# Shaping a minibinder for an XRE-family regulator

The target was a putative XRE-family transcriptional regulator from Xanthobacter autotrophicus, or possibly one domain of it.

Target sequence: MTGYVYAIRSECGLVKIGWSSDPIRRLSKIQSDTPNRCVLVGAYVGGRDLEAEIHDQLRPWRVRGEWFRNDGGVSRMLSSMPRYIPPVKSEAARNSMEYIRKNVLQISQAQMASIAQTSQANVSRWECGKVFPYLNQLEHIREEAQARGIEWNDSLFFGDRSEAAQ

Starting minibinder, 81 residues: MREEIERLKEELIQAQNIPDEHKRQRDIQQIAWRFYNILKEDGGEIIIEEEPDDEDGRIRSIKFEFRDKDGRSYSYEYRAQ

The site lay near the target's C-terminus. A loop presented Val131, Phe132 and Tyr134, while nearby helices mixed hydrophobic Leu135, Leu138, Phe157 and Phe158 with polar Asn136, Glu139, Arg142 and Asp154. Below, residues numbered above 100 belong to the target and all others to the binder.

Every structure and every shift in binding was computed, and none was checked by experiment. Each variant was built from and compared with the current lead, initially the starting design, which had no reliably modelled position on the target.

## Variant 1

Histidine 22 was changed to alanine, asparagine 37 to aspartate and glutamate 50 to lysine. The first two sat in the binder's helix 2 and the third in strand 1, with no contacts yet assignable. The variant was predicted to bind more weakly and was dropped. Its placement remained uncertain, leaving no structural explanation.

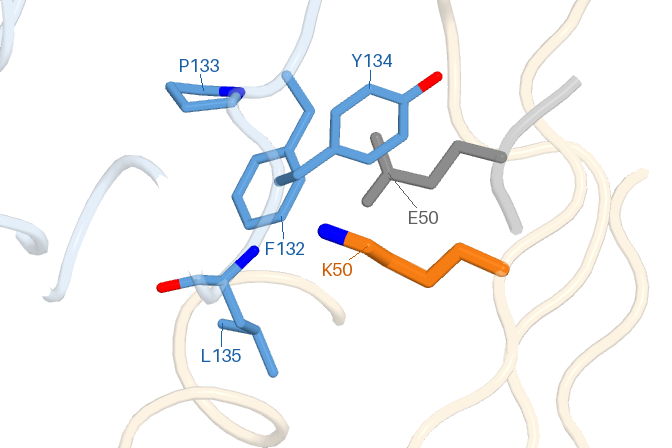
Glutamate 50 (gray) to lysine (orange), with target residues Phe132, Pro133, Tyr134 and Leu135 in blue. Throughout, dashed lines are the polar contacts of just the one model drawn; only those that persist from model to model count as bonds in the text.

## Variant 2

Tryptophan 33 to lysine and tyrosine 36 to lysine, both in helix 2, came with glycine 57 to methionine in a loop. None had established contacts. This was a poorer predicted binder, again without a dependable placement. Trading two aromatic rings for charges may have removed useful packing surface.

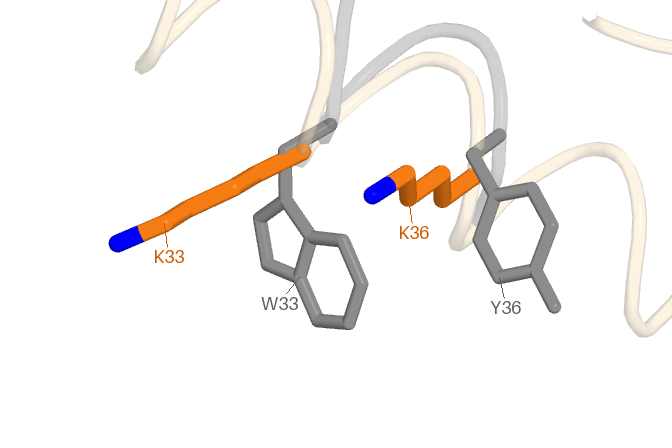
Tryptophan 33 and tyrosine 36 to lysine, with the old binder overlaid on the new pose.

## Variant 3

Tryptophan 33 to phenylalanine was paired with glutamate 51 to glutamine in a loop, where contacts were likewise unknown. The variant was predicted to bind far more tightly and became the current lead.

A defined interface appeared. Phe33 nestled among the target's Leu135, Leu138, Arg142, Asp154, Phe157 and Phe158, while Gln51 lay against Tyr134. The smaller ring plausibly fitted a largely hydrophobic pocket too tight for tryptophan, although neither change was tested alone.

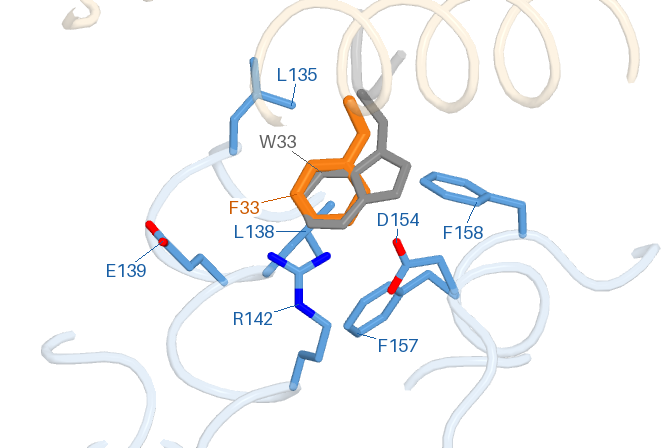
Tryptophan 33 to phenylalanine, with target residues including Leu135, Leu138, Phe157 and Phe158.

## Variant 4

Glutamine 29, which rested on Phe132 from helix 2, was changed to asparagine. Predicted binding weakened, so glutamine stayed. Asn29 still reached Phe132, but Glu49 in strand 1 lost its packing against Tyr134 and Leu135 and its hydrogen bond to the Leu135 backbone. Glu50 met Tyr134 instead. The shorter side chain may have altered how the strand sat.

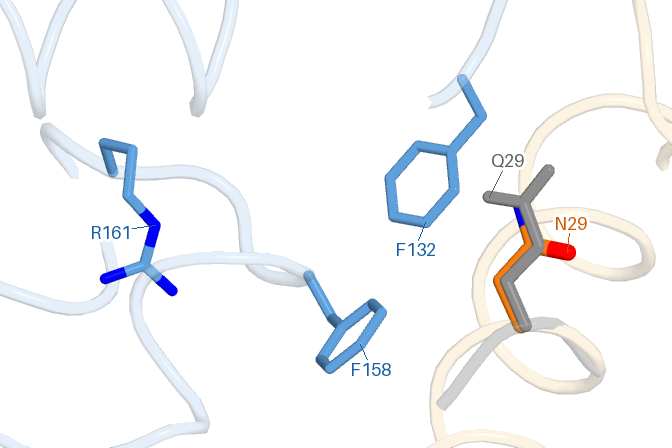
Glutamine 29 to asparagine, with the target's Phe132, Phe158 and Arg161.

## Variant 5

Isoleucine 31 to leucine altered a helix 2 residue with no lasting target contact. The result was a far poorer predicted binder. Leu31 also stayed off the target, but the binder moved, Glu49 lost its contacts and Glu50 took over the bond to Leu135. Isoleucine's shape may have mattered for the binder's internal packing.

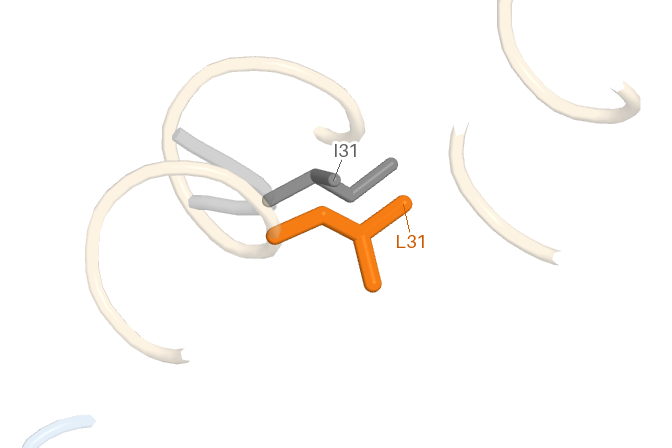
Isoleucine 31 to leucine, with no target residue close enough to draw.

## Variant 6

Tyrosine 36 to histidine was combined with phenylalanine 66 to tyrosine. Tyr36 had contacted Leu135, Asn136 and Glu139, hydrogen-bonding to the last, while Phe66 in strand 2 had met Leu135. The variant was predicted to bind much more weakly and could not be placed reliably. Both changes added polarity around Leu135, which probably suited that hydrophobic side chain poorly.

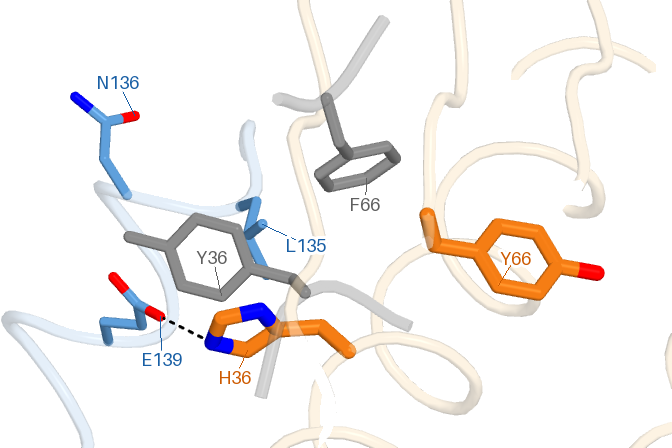
Tyrosine 36 to histidine and phenylalanine 66 to tyrosine, with the target's Leu135, Asn136 and Glu139.

## Variant 7

The changes were alanine 32 to phenylalanine, glutamate 49 to serine and glutamine 51 to glycine. Ala32 in helix 2 had grazed Leu135, Glu49 had held Tyr134 and Leu135, and Gln51 had leaned on Tyr134. Predicted binding was far weaker, with no clear docking position. Crowding at 32, lost reach at 49 and 51, or both could have been responsible.

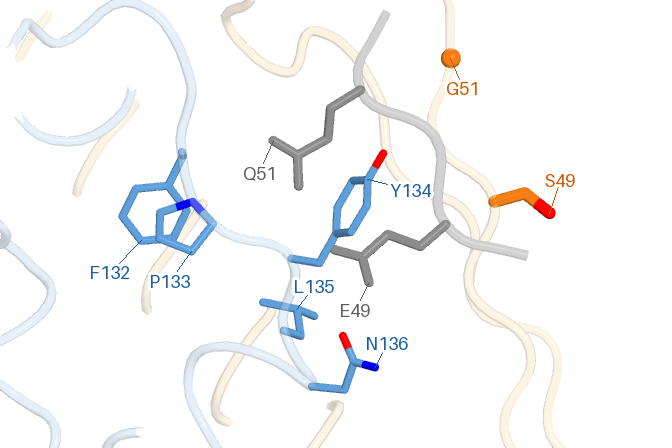
Glutamate 49 to serine and glutamine 51 to glycine, beside target residues Phe132 through Asn136.

## Variant 8

Arginine 26 to isoleucine in helix 2 joined glutamine 51 to phenylalanine and phenylalanine 66 to isoleucine. The original residues had touched Phe158, Tyr134 and Leu135, respectively. This was a much poorer predicted binder, and its interface became uncertain. Hydrophobic replacements were apparently not enough, even opposite aromatic and aliphatic partners.

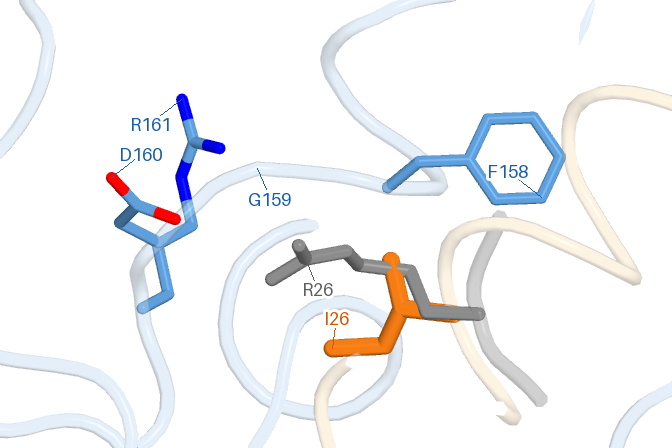
Arginine 26 to isoleucine, beside target residues Phe158 through Arg161.

## Variant 9

Glycine 57, a loop residue that brushed Lys130, was changed to serine. The variant was predicted to bind more weakly. Ser57 made no stable contact, the binder shifted, and Glu49 let go as Glu50 hydrogen-bonded to Tyr134. Glycine may have allowed a loop conformation that other residues adopt less easily.

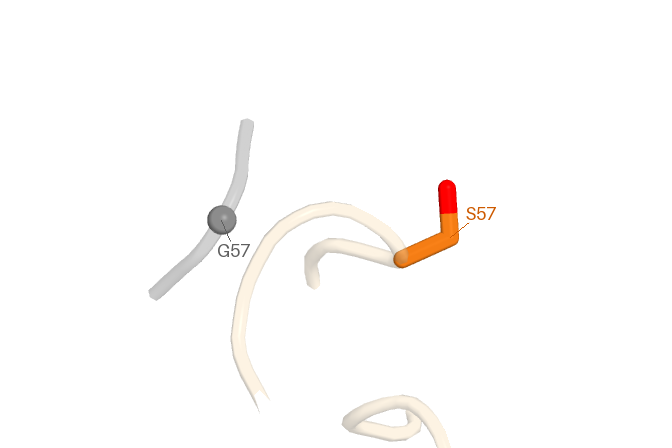
Glycine 57 to serine, with the old binder overlaid on the new pose.

## Variant 10

This variant carried glutamate 3 to proline, glutamine 29 to histidine and phenylalanine 64 to leucine. Glu3 in helix 1 had no regular partner, Gln29 had touched Phe132, and Phe64 in strand 2 had touched Leu135. It was a poorer predicted binder.

His29 kept Phe132, but Leu64 only skimmed Leu135. The binder moved, Lys40 reached Glu139, and Glu50 again displaced Glu49. Thinner packing on Leu135 was one possible cause, and a helix disturbed by proline another.

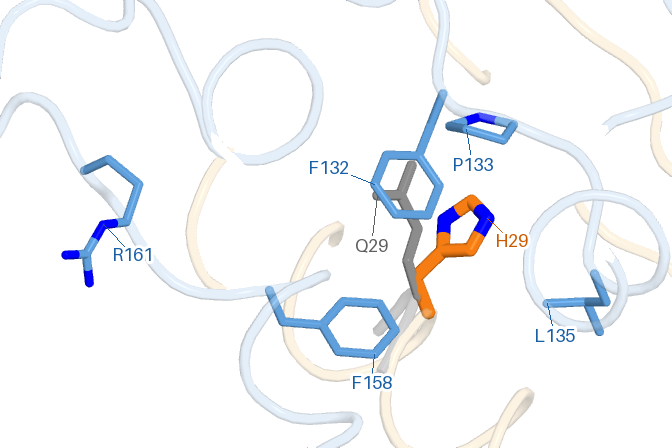
Glutamine 29 to histidine, with target residues including Phe132, Leu135 and Phe158.

## Variant 11

Lysine 23 to glutamate in helix 2 accompanied glutamine 51 to arginine. Only Gln51 had a consistent partner, Tyr134. The variant was predicted to bind far more weakly. Neither new residue held the target, and the binder slid so that Ile48 met Leu135 while Glu49 disengaged. Arginine's length or charge may have been awkward beside the target loop.

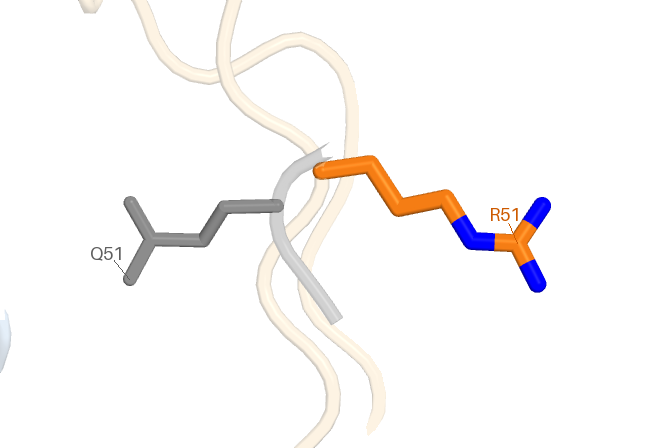
Glutamine 51 to arginine, with the old binder overlaid on the new pose.

## Variant 12

Arginine 26, which lay against Phe158, was changed to glutamine. This gave a far poorer predicted binder with no trustworthy placement. Arginine's flat, positively charged tip can interact favorably with aromatic rings, an attraction that neither glutamine here nor isoleucine earlier was likely to reproduce.

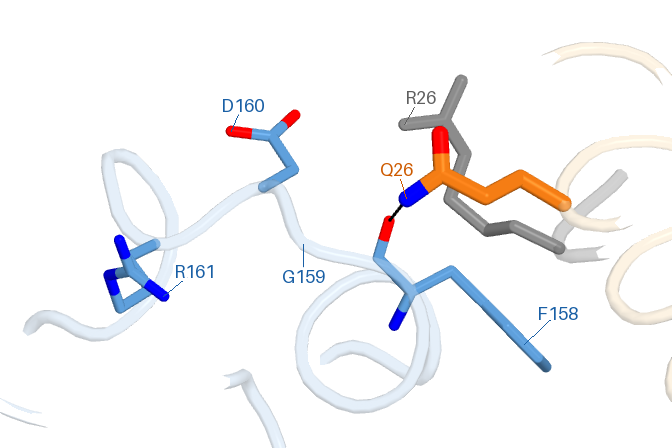
Arginine 26 to glutamine, beside target residues Phe158 through Arg161.

## Variant 13

Glutamine 30 to arginine in helix 2 came with two loop changes, aspartate 53 to tyrosine and glutamate 55 to aspartate. Gln30 had contacted Phe158, Asp53 had just reached Val131, and Glu55 had no regular partner. The variant was predicted to bind more tightly and became the current lead.

Arg30 kept Phe158, while Tyr53 packed against Val131 and hydrogen-bonded to the Phe132 backbone. Asp55 stayed free, and Ile59 lost its contact with Val131. Tyrosine's hold on the loop and a second arginine beside Phe158 were both plausible contributors.

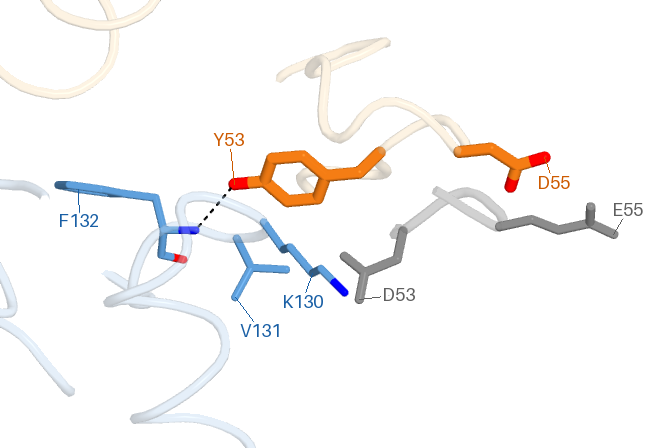
Aspartate 53 to tyrosine and glutamate 55 to aspartate, with the target's Lys130, Val131 and Phe132.

## Variant 14

Glutamate 49 to lysine reversed the charge of the residue that contacted Tyr134 and bonded to the Leu135 backbone. Predicted binding was weaker, and glutamate was retained. Lys49 found no lasting partner, although Gln29 picked up Phe158. A carboxylate can accept a hydrogen bond from a backbone NH and lysine's side chain cannot, which probably explained the loss.

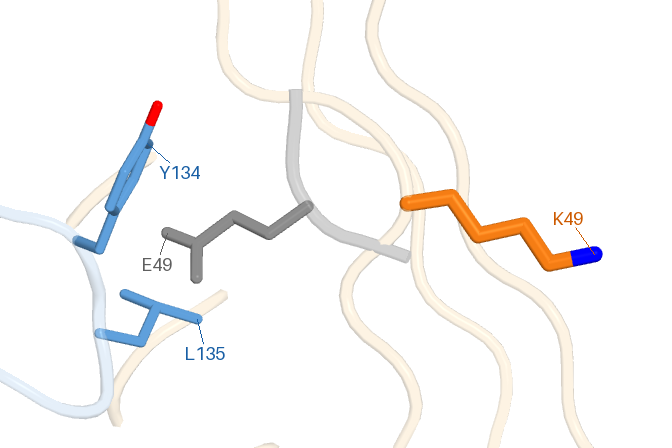
Glutamate 49 to lysine, with the target's Tyr134 and Leu135.

## Variant 15

Glutamate 10, a helix 1 residue without stable target contact, was changed to glutamine. This was a better predicted binder and became the current lead. Gln10 did not engage the target either, so the contacts left the gain unexplained.

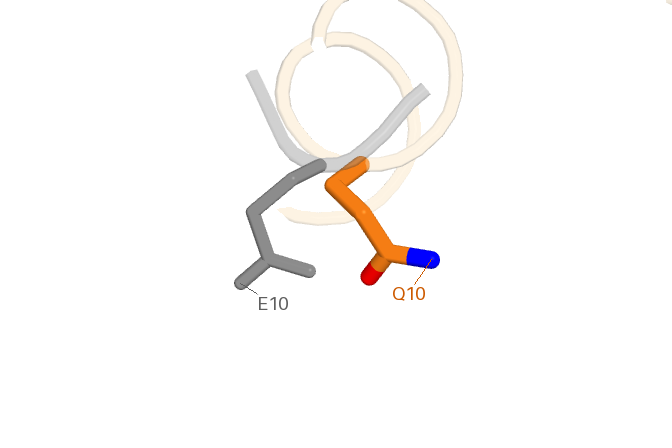
Glutamate 10 to glutamine, with no target residue close enough to draw.

## Variant 16

Arginine 26 to proline was paired with phenylalanine 33 to leucine. Arg26 now touched both Phe132 and Phe158, and Phe33 filled the pocket between the target's helices. The variant was predicted to bind much more weakly, with no well-defined complex. Proline may have distorted helix 2 as well as removing the arginine, and leucine may have underfilled the pocket.

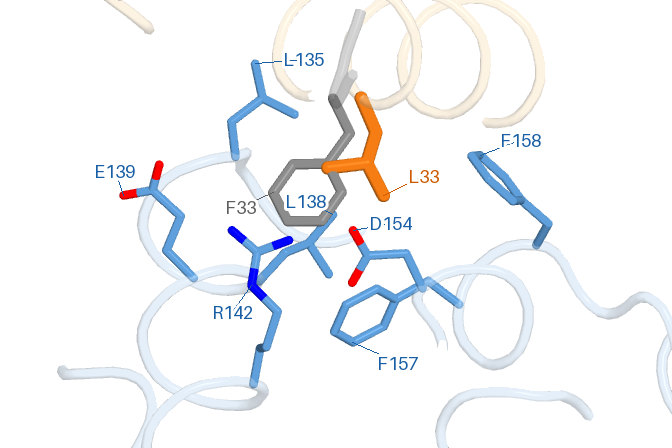
Phenylalanine 33 to leucine, with target residues including Leu135, Leu138, Phe157 and Phe158.

## Variant 17

The changes were isoleucine 46 to histidine in strand 1, arginine 58 to asparagine in a loop and arginine 72 to serine in strand 3. Ile46 had lightly touched Leu135, and neither arginine had held the target. This was a far poorer predicted binder. None of the replacements made stable contact, and Glu49 lost its grip, perhaps because the binder's sheet was disturbed.

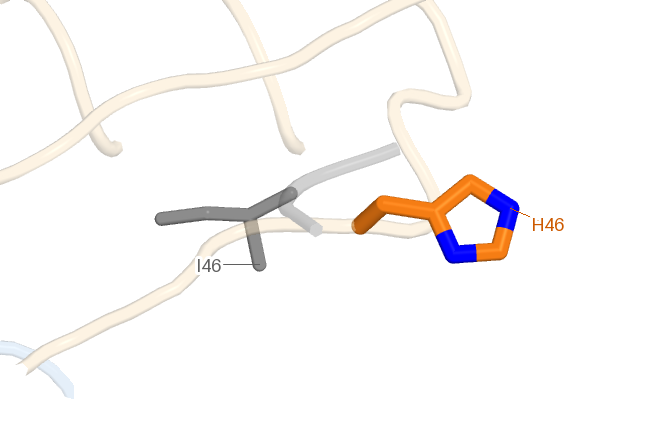
Isoleucine 46 to histidine, with the old binder overlaid on the new pose.

## Variant 18

Glutamine 29 to valine joined lysine 40 to methionine and glycine 57 to aspartate. Gln29 had rested on Phe132, Lys40 in helix 2 had formed a salt bridge with Glu139, and Gly57 had grazed Lys130. The variant was predicted to bind far more weakly.

In the shifted complex, Val29 touched Phe132 and Leu135, Asp57 met Asn122 and formed a salt bridge with Arg125, and His22 and Gln25 reached the target loop. However, Met40 left Glu139, Arg26 left Phe158, Tyr36 left Asn136 and Glu49 left Tyr134. The new contacts apparently could not compensate.

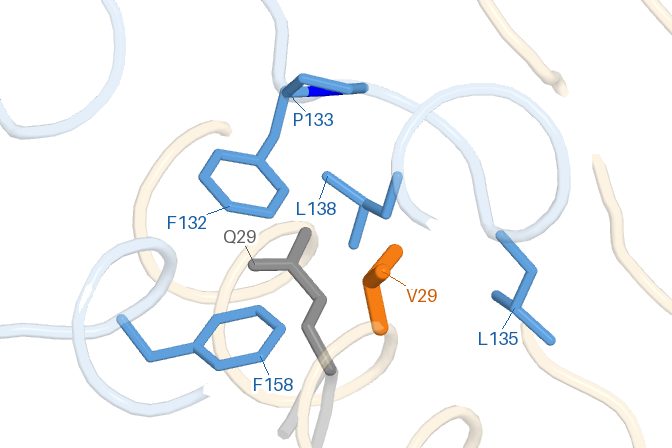
Glutamine 29 to valine, with target residues including Phe132, Leu135 and Phe158.

## The resulting design

Variant 15 was the best overall, predicted to bind far more tightly than the start through a confidently modelled interface. It carried Phe33 and Gln51 from variant 3, Arg30, Tyr53 and Asp55 from variant 13, and its own Gln10.

Final sequence: MREEIERLKQELIQAQNIPDEHKRQRDIQRIAFRFYNILKEDGGEIIIEEQPYDDDGRIRSIKFEFRDKDGRSYSYEYRAQ

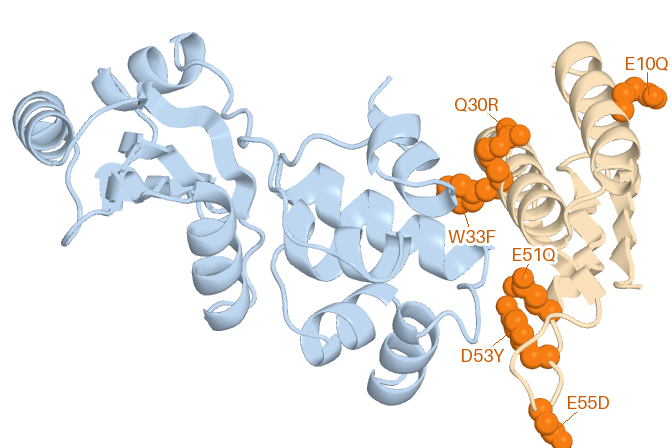
The final complex, with the target pale blue, the binder pale orange and side chains that differ from the start as orange spheres.

## What this target wants

The predictions favored an aromatic core on helix 2: phenylalanine at 33 in the pocket lined by Leu135, Leu138, Phe157 and Phe158, and tyrosine at 36 spanning Leu135 and Glu139. Beside it, they favored arginine at 26 against Phe132 and Phe158, and glutamine at 29 against Phe132. The best model also had Arg30 on Phe158, a small Ala32 on Leu135, Asn37 hydrogen-bonded to Arg142 and Asp154, and Lys40 paired with Glu139.

Along the target loop, the models favored side chains that both packed and hydrogen-bonded to backbone: glutamate at 49, glutamine at 51 and tyrosine at 53. Among these interface positions, only 26, 29 and 49 were changed alone, so the other preferences were less certain.

The predictions argued against replacing Arg26, reversing the charge at 49, or making the aromatic residues around Leu135 smaller or more polar. They also favored keeping Ile31 and Gly57, which had little or no target contact themselves. Displacement of Glu49 was a recurring warning sign, even when new contacts formed elsewhere.